The target is the bacterial RNA-binding protein KhpA: MSDVLELISYIVVNLVDHPEAVQIQKLERDGEEVYRLSVHADDLGQVIGKGGQTARAVRALLQAVGAKRNRYYGFEIAEENQ

The starting binder is a nanobody, numbered sequentially along its chain: QVQLQESGGGLVQAGGSLRLSCAASGHTYSIKLMGWFRQAPGKEREFVGAILVIIGRTSYADSVKDRFTISRDNAKNTVYLEMNNLKPEDTAVYYCAAQLGFGRYGNFRERPDYWGQGTQVTVSS

This is the structural model for those sequences.
Amino acid sequence: MSDVLELISYIVVNLVDHPEAVQIQKLERDGEEVYRLSVHADDLGQVIGKGGQTARAVRALLQAVGAKRNRYYGFEIAEENQ
Amino acid sequence: QVQLQESGGGLVQAGGSLRLSCAASGHTYSIKLMGWFRQAPGKEREFVGAILVIIGRTSYADSVKDRFTISRDNAKNTVYLEMNNLKPEDTAVYYCAAQLGFGRYGNFRERPDYWGQGTQVTVSS
């Protein structure tokens, strides 16, 4: 299992009301790892946060982890109708 | 591998209570979620509720909210479903399920990693 996936999952399941609907997919785009989060629609606001603050915090953490490892870790949130 | 064994099913009168148990064995320290589904004859299997193994938070389907409670005993890798104020429409085979992660084949609600064999609950009027 990916330790980055585990890190994201632990954060997310502590933010959402429907942890049973959480899925995190590891994708590769041009040699970069991107983690795509799916959550229950009612939980989108919680994982994005006011003004996107929560999503940016997750990205900042992944950037710090990546810098220590000389890697880039992307993060995106799947939204319906997008 | 993980094995799940349910117990505690049976016949109960409407308005009554029943407690199901699910014992997990095998590679259990990697389990992230455990929970319950049910399947009535001729119907699709439906989600009943789940517990996050580490932090103990629970989530329930609307149809059983306030009547069913999930708890667990970490020392025994056992999850319980306490069913109160049972109704004939709660009659089903109840399945324990487990998930090791959040990104294998789907989310827990749609496609958990492991299933138990099921235990019959029959609620008579």

All structures and binding effects here come from a computer model, not from measurements.

## Mutant 1

What does Asn107→Val, in the binder's CDR3, do to the starting design?

Prediction: It comes out behind, and the starting design remains the incumbent. Asn107 rests against the target's Ala21. Valine is similar in size but has no polar group, which may matter here, though the model cannot place the mutant reliably enough to tell.

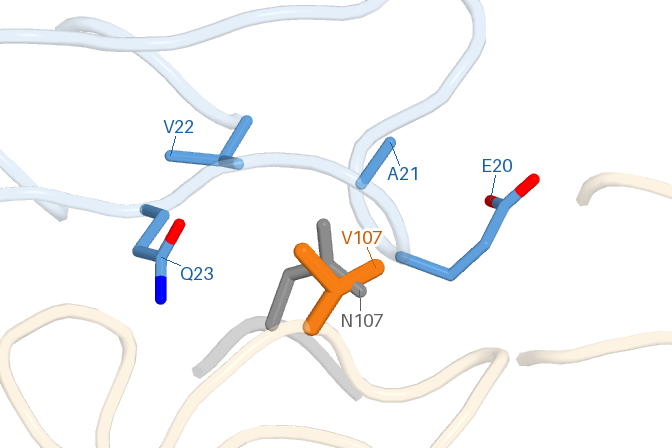
Asn107→Val near target Glu20 to Gln23, with the old side chain gray, the new one orange and target residues blue. Throughout, dashed lines are the polar contacts of just the one model drawn; the text goes by what most predictions agree on, which may be fewer bonds.

## Mutant 2

What if Gly103→Val, also in CDR3, accompanies Asn107→Val?

Prediction: Affinity is expected to fall sharply. Gly103 grazes Gln23 and Ile24 on a target strand, and the mutant's placement is uncertain. The loss exceeds that of Asn107→Val alone, so Val103 probably adds a cost, perhaps by branching right beside the backbone.

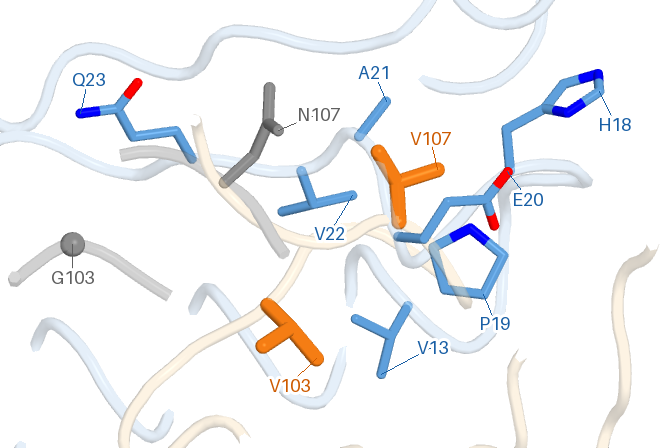
Gly103→Val and Asn107→Val overlaid on the earlier pose, near target Val13 and His18 to Gln23.

## Mutant 3

How does the binder fare with Ser59→Gly in CDR2 and Tyr105→Phe in CDR3?

Prediction: It is a poorer predicted binder. Both changes remove a hydroxyl. Ser59 hydrogen-bonds to the target's Glu20, while Tyr105 only brushes Gln23. Losing that bond is a plausible cause, but the pose is unresolved and neither change is tested alone.

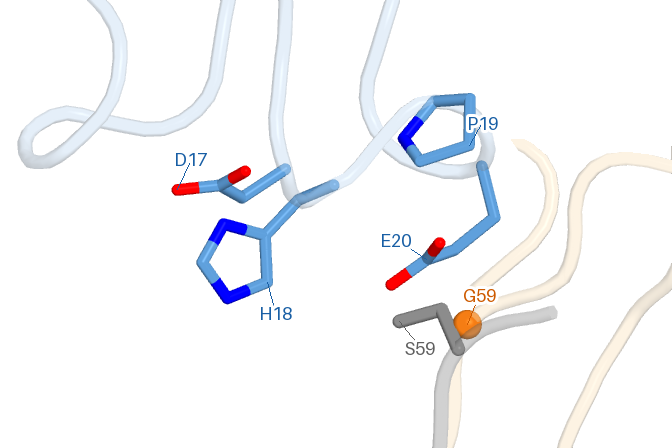
Ser59→Gly beside target Asp17 to Glu20.

## Mutant 4

What happens with Phe102→Ala in CDR3?

Prediction: The mutant is less likely to bind, by the model. Phe102 lays its ring against the target's Ser9, Val13 and Val22, and its backbone hydrogen-bonds to that of Ile24. No clear pose emerges for alanine, whose methyl group presumably leaves this largely nonpolar patch unfilled.

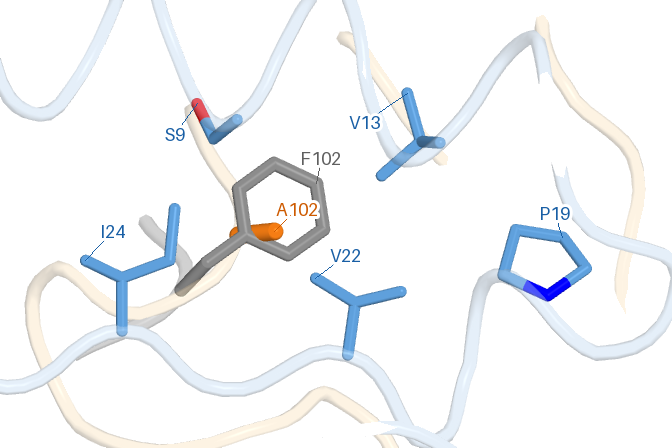
Phe102→Ala among target Ser9, Val13, Pro19, Val22 and Ile24.

## Mutant 5

What about Arg57→Lys in CDR2 together with Tyr105→His?

Prediction: Affinity is expected to rise, and this mutant becomes the incumbent. Arg57 hydrogen-bonds to the backbone of target Val13 and Val16 and forms a salt bridge with Asp17. Lys57 keeps the backbone bonds, gives up the bridge and leans on Pro19. Its amine seems well suited to the exposed carbonyls at the end of the target's helix.

Binder Ser59 also gains a hydrogen bond to target His18, while His105, like the tyrosine, hardly reaches Gln23. The credit belongs to the pair.

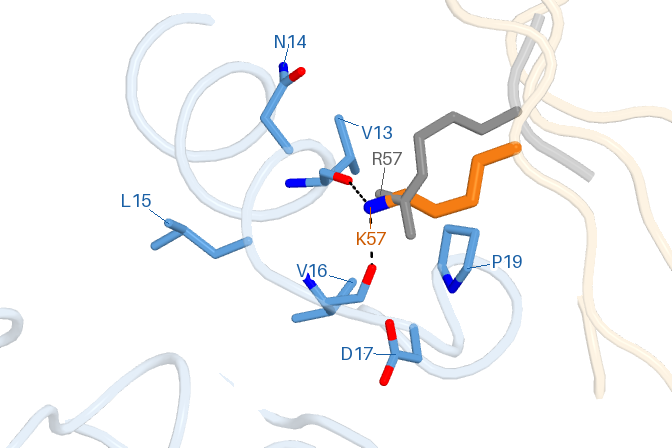
Arg57→Lys beside target Val13 to Asp17 and Pro19.

## Mutant 6

Where do Gly103→Ser and Phe108→Leu, both in CDR3, leave the new incumbent?

Prediction: The mutant lands far behind it. Gly103 has only glancing contact with target Ile24, whereas Phe108 lies against Glu20 and bonds to it backbone to backbone. Leucine may support that arrangement less well than a flat ring, but with no dependable pose, either change could be responsible.

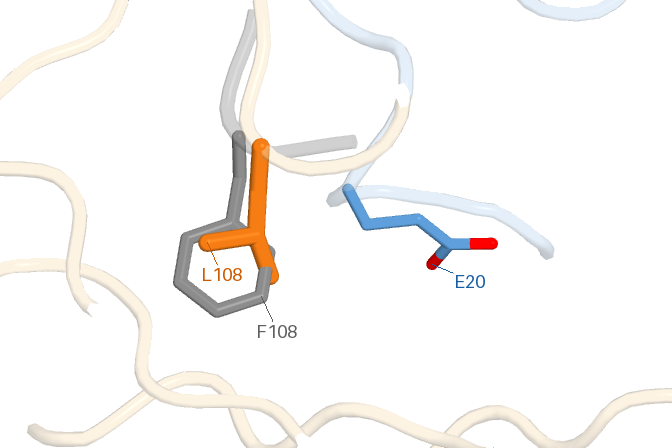
Phe108→Leu beside target Glu20.

## Mutant 7

How do two aromatic rings in CDR2, Leu52→Trp and Lys57→His, affect binding?

Prediction: Modelled affinity drops steeply, and the complex is left undefined. Leu52 sits against target Val13, where tryptophan may be too bulky. Histidine is shorter than lysine and mostly uncharged, so it may miss the carbonyls of target Val13 and Val16.

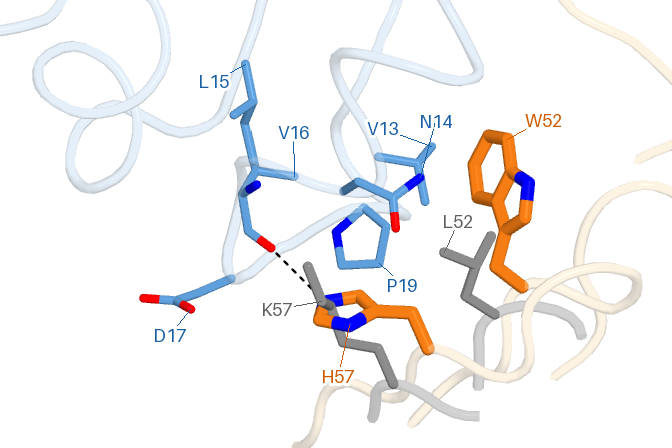
Leu52→Trp and Lys57→His near target Val13 to Asp17 and Pro19.

## Mutant 8

What does Asn107→Thr do?

Prediction: Computed affinity is about level, and the incumbent stays. In this design Asn107 both touches target Ala21 and hydrogen-bonds to its backbone. Threonine keeps the touch without the bond, suggesting that a small, neutral, polar residue is enough.

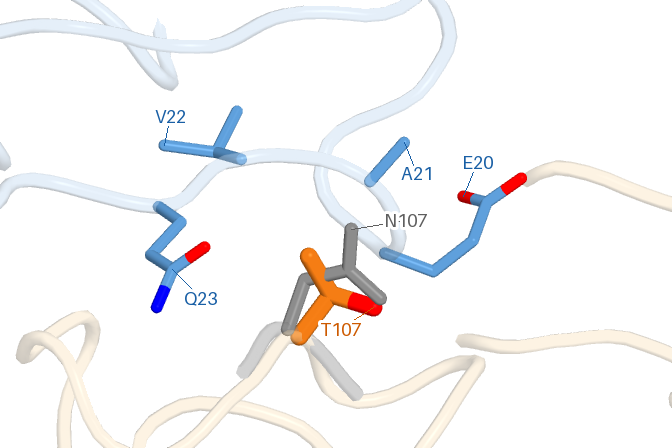
Asn107→Thr near target Glu20 to Gln23.

## Mutant 9

What follows from Ile55→Thr and Lys57→Tyr in CDR2?

Prediction: The pair is expected to reduce affinity greatly. Ile55 skims the target helix at Val13 and Asn14, and threonine makes it smaller and more polar. Tyrosine removes the amine with which Lys57 bonds to the target backbone. That looks the larger disruption, although no trustworthy pose confirms it.

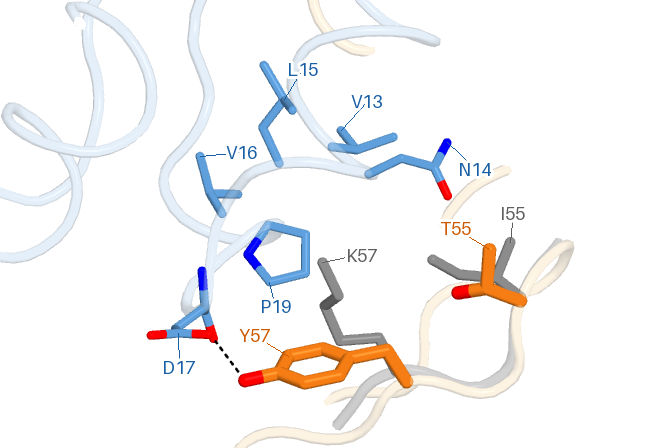
Ile55→Thr and Lys57→Tyr near target Val13 to Asp17 and Pro19.

## Mutant 10

How does Asn107→Asp compare with the incumbent?

Prediction: It is a much poorer predicted binder, with no settled pose. Aspartate has nearly the shape of the asparagine that contacts target Ala21. Threonine shows that the hydrogen bond is dispensable, so the likelier problem is a negative charge close to target Glu20.

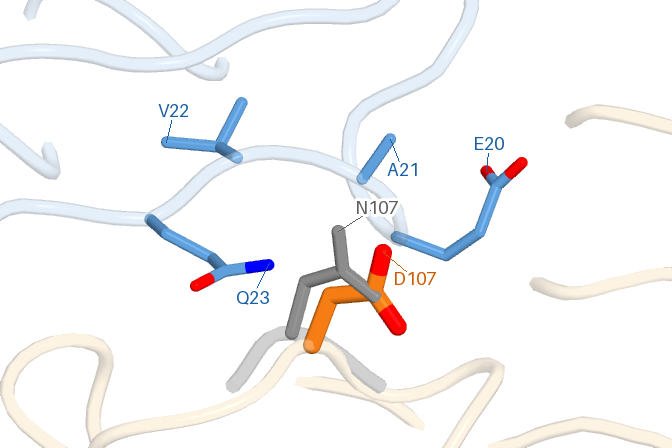
Asn107→Asp near target Glu20 to Gln23.

## Mutant 11

What is the effect of reversing a CDR3 charge with Arg109→Glu?

Prediction: Computed affinity falls a long way. Arg109 meets target Glu20 through packing, a backbone hydrogen bond and a salt bridge. The mutant cannot be positioned with confidence, but putting one carboxylate beside another probably turns attraction into repulsion.

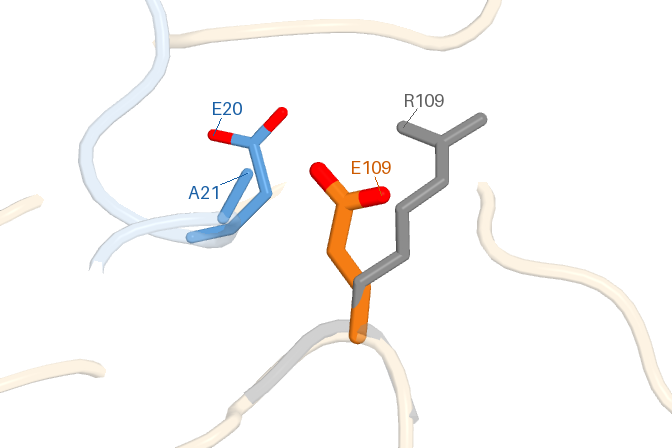
Arg109→Glu overlaid on the earlier pose, beside target Glu20 and Ala21.

## Mutant 12

How do Leu33→Tyr in CDR1 and Ile55→Val in CDR2 fare together?

Prediction: They come out far behind. Leu33 nestles against target Pro19, where tyrosine may not fit, and valine trims a side chain that only just reaches target Val13 and Asn14. The pose is too uncertain to separate these effects.

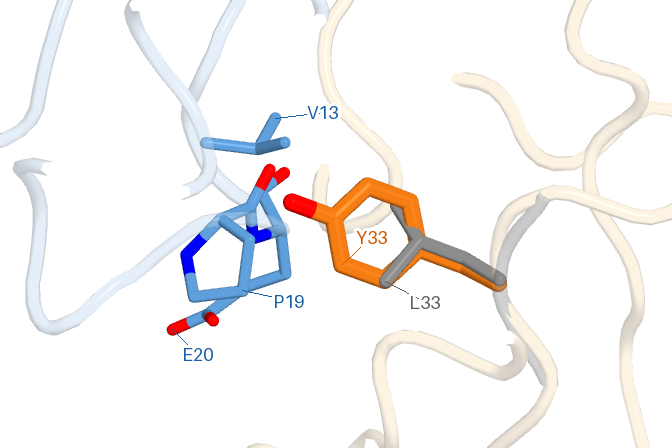
Leu33→Tyr overlaid on the earlier pose, near target Val13, Pro19 and Glu20.

## Mutant 13

What about Lys32→Asn in CDR1 with Gly103→Thr?

Prediction: By the model, this mutant is much less likely to bind. Neutral asparagine cannot reproduce Lys32's salt bridge with target Glu6. Threonine, like valine earlier, puts a branch beside the backbone near target Ile24. Either could hurt, and the model offers no firm structure.

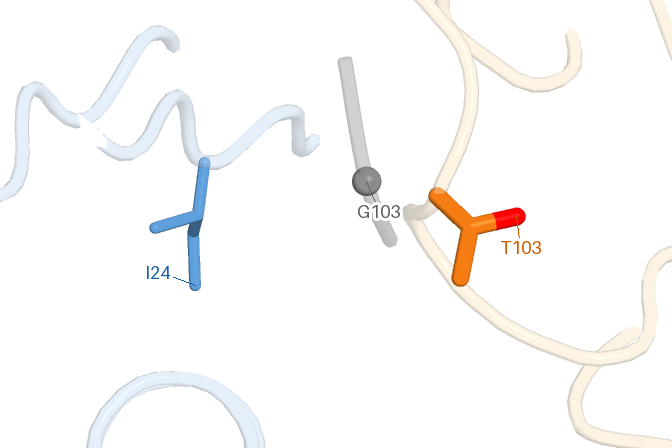
Gly103→Thr overlaid on the earlier pose, beside target Ile24.

## Mutant 14

What happens when Lys57→Asp is paired with Phe102→Arg?

Prediction: A large loss of affinity is expected. Aspartate cannot donate lysine's hydrogen bonds to the target backbone, and it brings negative charge near target Asp17. Arginine puts a charge where Phe102 covers target Val13 and Val22. Both look unfavorable, though the resulting contacts are unknown.

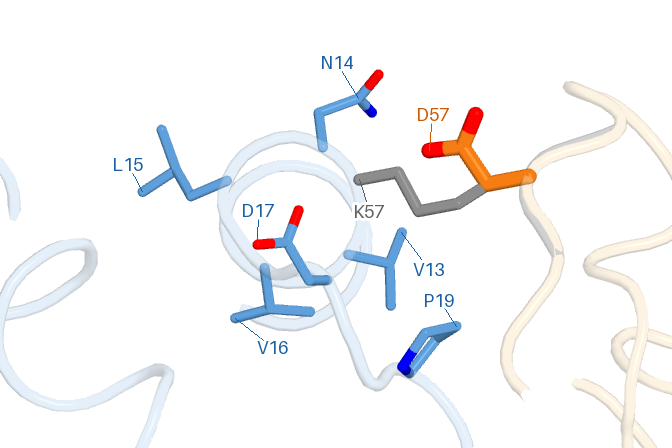
Lys57→Asp beside target Val13 to Asp17 and Pro19.

## Mutant 15

And if Phe102→Arg is combined with Asn107→Thr instead?

Prediction: This mutant also trails far behind, without a reliable pose. Thr107 alone keeps its contact with target Ala21 and makes little difference, which points to Arg102. The nonpolar surface of target Val13 and Val22 probably offers little to compensate a buried charge.

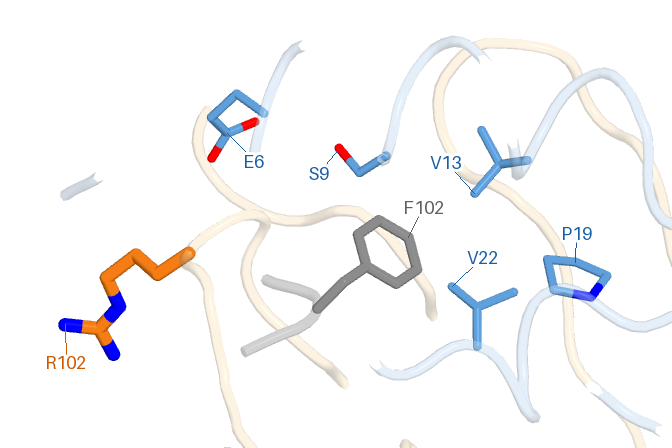
Phe102→Arg overlaid on the earlier pose, among target Glu6, Ser9, Val13, Pro19 and Val22.

## Mutant 16

What does shortening a CDR2 side chain with Leu52→Val do?

Prediction: It is expected to enhance affinity, and the mutant takes over as incumbent. Leu52 touches target Val13, while Val52 touches both Val13 and Pro19. Binder Ile55 now packs against target Tyr10, Val13 and Asn14, although Ser59 loses its bond to target His18. The smaller side chain seems to let CDR2 settle closer to the helix.

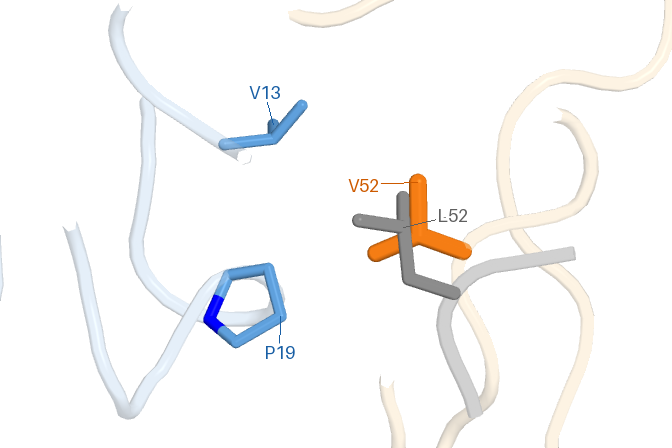
Leu52→Val beside target Val13 and Pro19.

## Mutant 17

How do Gly103→Leu and Arg109→Leu affect this incumbent?

Prediction: The mutant comes out ahead and replaces it. Where glycine scarcely meets target Ile24, Leu103 spreads across Leu5, Ile24, Gln25 and Lys26. Leucine branches farther from the backbone than valine or threonine and is more hydrophobic than serine, which may explain its fit. Leu109 loses the salt bridge to target Glu20 but keeps the packing and backbone bond.

Elsewhere, binder Arg104 gains a backbone hydrogen bond with target Ile24, and Leu33 takes up contact with target Pro19 as Lys57 releases it. The new packing suggests that Leu103 drives the gain, but neither change is tested alone.

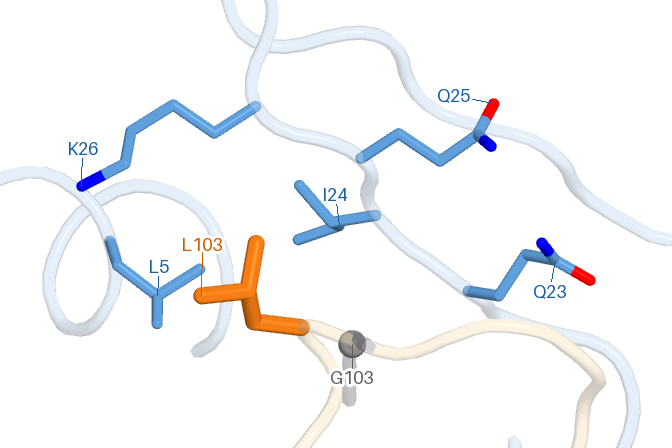
Gly103→Leu against target Leu5 and Gln23 to Lys26.

## Mutant 18

With these leucines in place, what does Phe102→Val do?

Prediction: Modelled affinity falls sharply. Phe102 contacts target Ser9, Val13, Val22 and Ile24, but valine reaches only Ser9 and loses the backbone bond to Ile24. Binder Val52 also parts from target Val13, and Ile55 from Tyr10 and Val13. Lys57 gains a salt bridge with target Asp17, which does not make up the loss. The ring apparently helps seat CDR2 as well as CDR3.

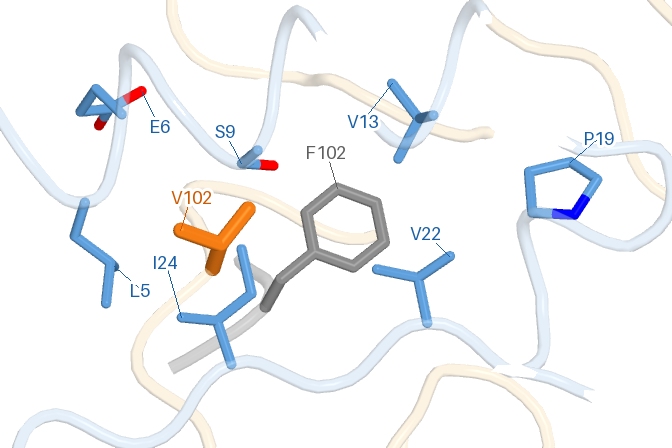
Phe102→Val among target Leu5, Glu6, Ser9, Val13, Pro19, Val22 and Ile24.

## The best design

Mutant 17 is the best overall, a far better predicted binder than the starting design, with a confidently modelled interface. It carries Leu52→Val, Arg57→Lys, Gly103→Leu, Tyr105→His and Arg109→Leu.

Its sequence is: QVQLQESGGGLVQAGGSLRLSCAASGHTYSIKLMGWFRQAPGKEREFVGAIVVIIGKTSYADSVKDRFTISRDNAKNTVYLEMNNLKPEDTAVYYCAAQLGFLRHGNFLERPDYWGQGTQVTVSS

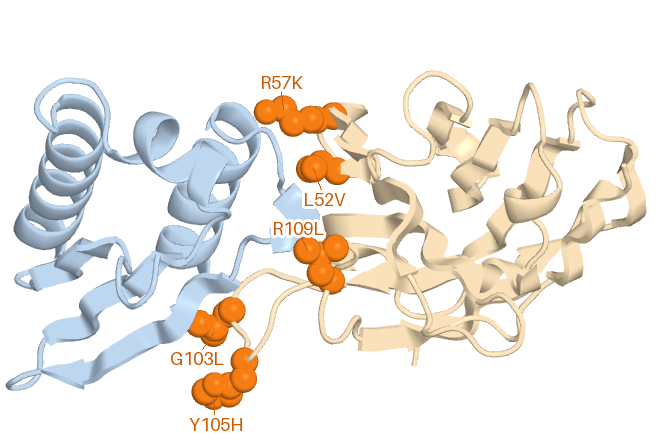
The final complex, with the target pale blue, the binder pale orange and side chains that differ from the start as orange spheres.

## What KhpA wants from a binder

The predictions favor hydrophobic coverage of the target's helix and neighboring strand. Binder position 102 does best with phenylalanine, which spans target Ser9, Val13, Val22 and Ile24. Leucine at 103 extends that coverage to target Leu5 and Lys26. In CDR2, compact Val52 fits against target Val13 and Pro19, with Ile54 and Ile55 along the helix.

Backbone hydrogen bonds frame this core. Binder residues 102 and 104 pair with target Ile24, residues 108 and 109 pair with Glu20, and Lys57 reaches the carbonyls at the helix end. The best design also keeps Lys32 against target Glu6 and Ser59 against Glu20, while position 107 accepts neutral, polar asparagine or threonine. The salt bridges from 57 and 109 appear dispensable.

The predictions argue against small or charged residues at 102, valine at 107 and, especially, acidic residues at 107 or 109 near target Glu20. On the weaker evidence of paired changes, they also disfavor bulky aromatics at 33 and 52, rings or an acid at 57, and valine, threonine or serine at 103.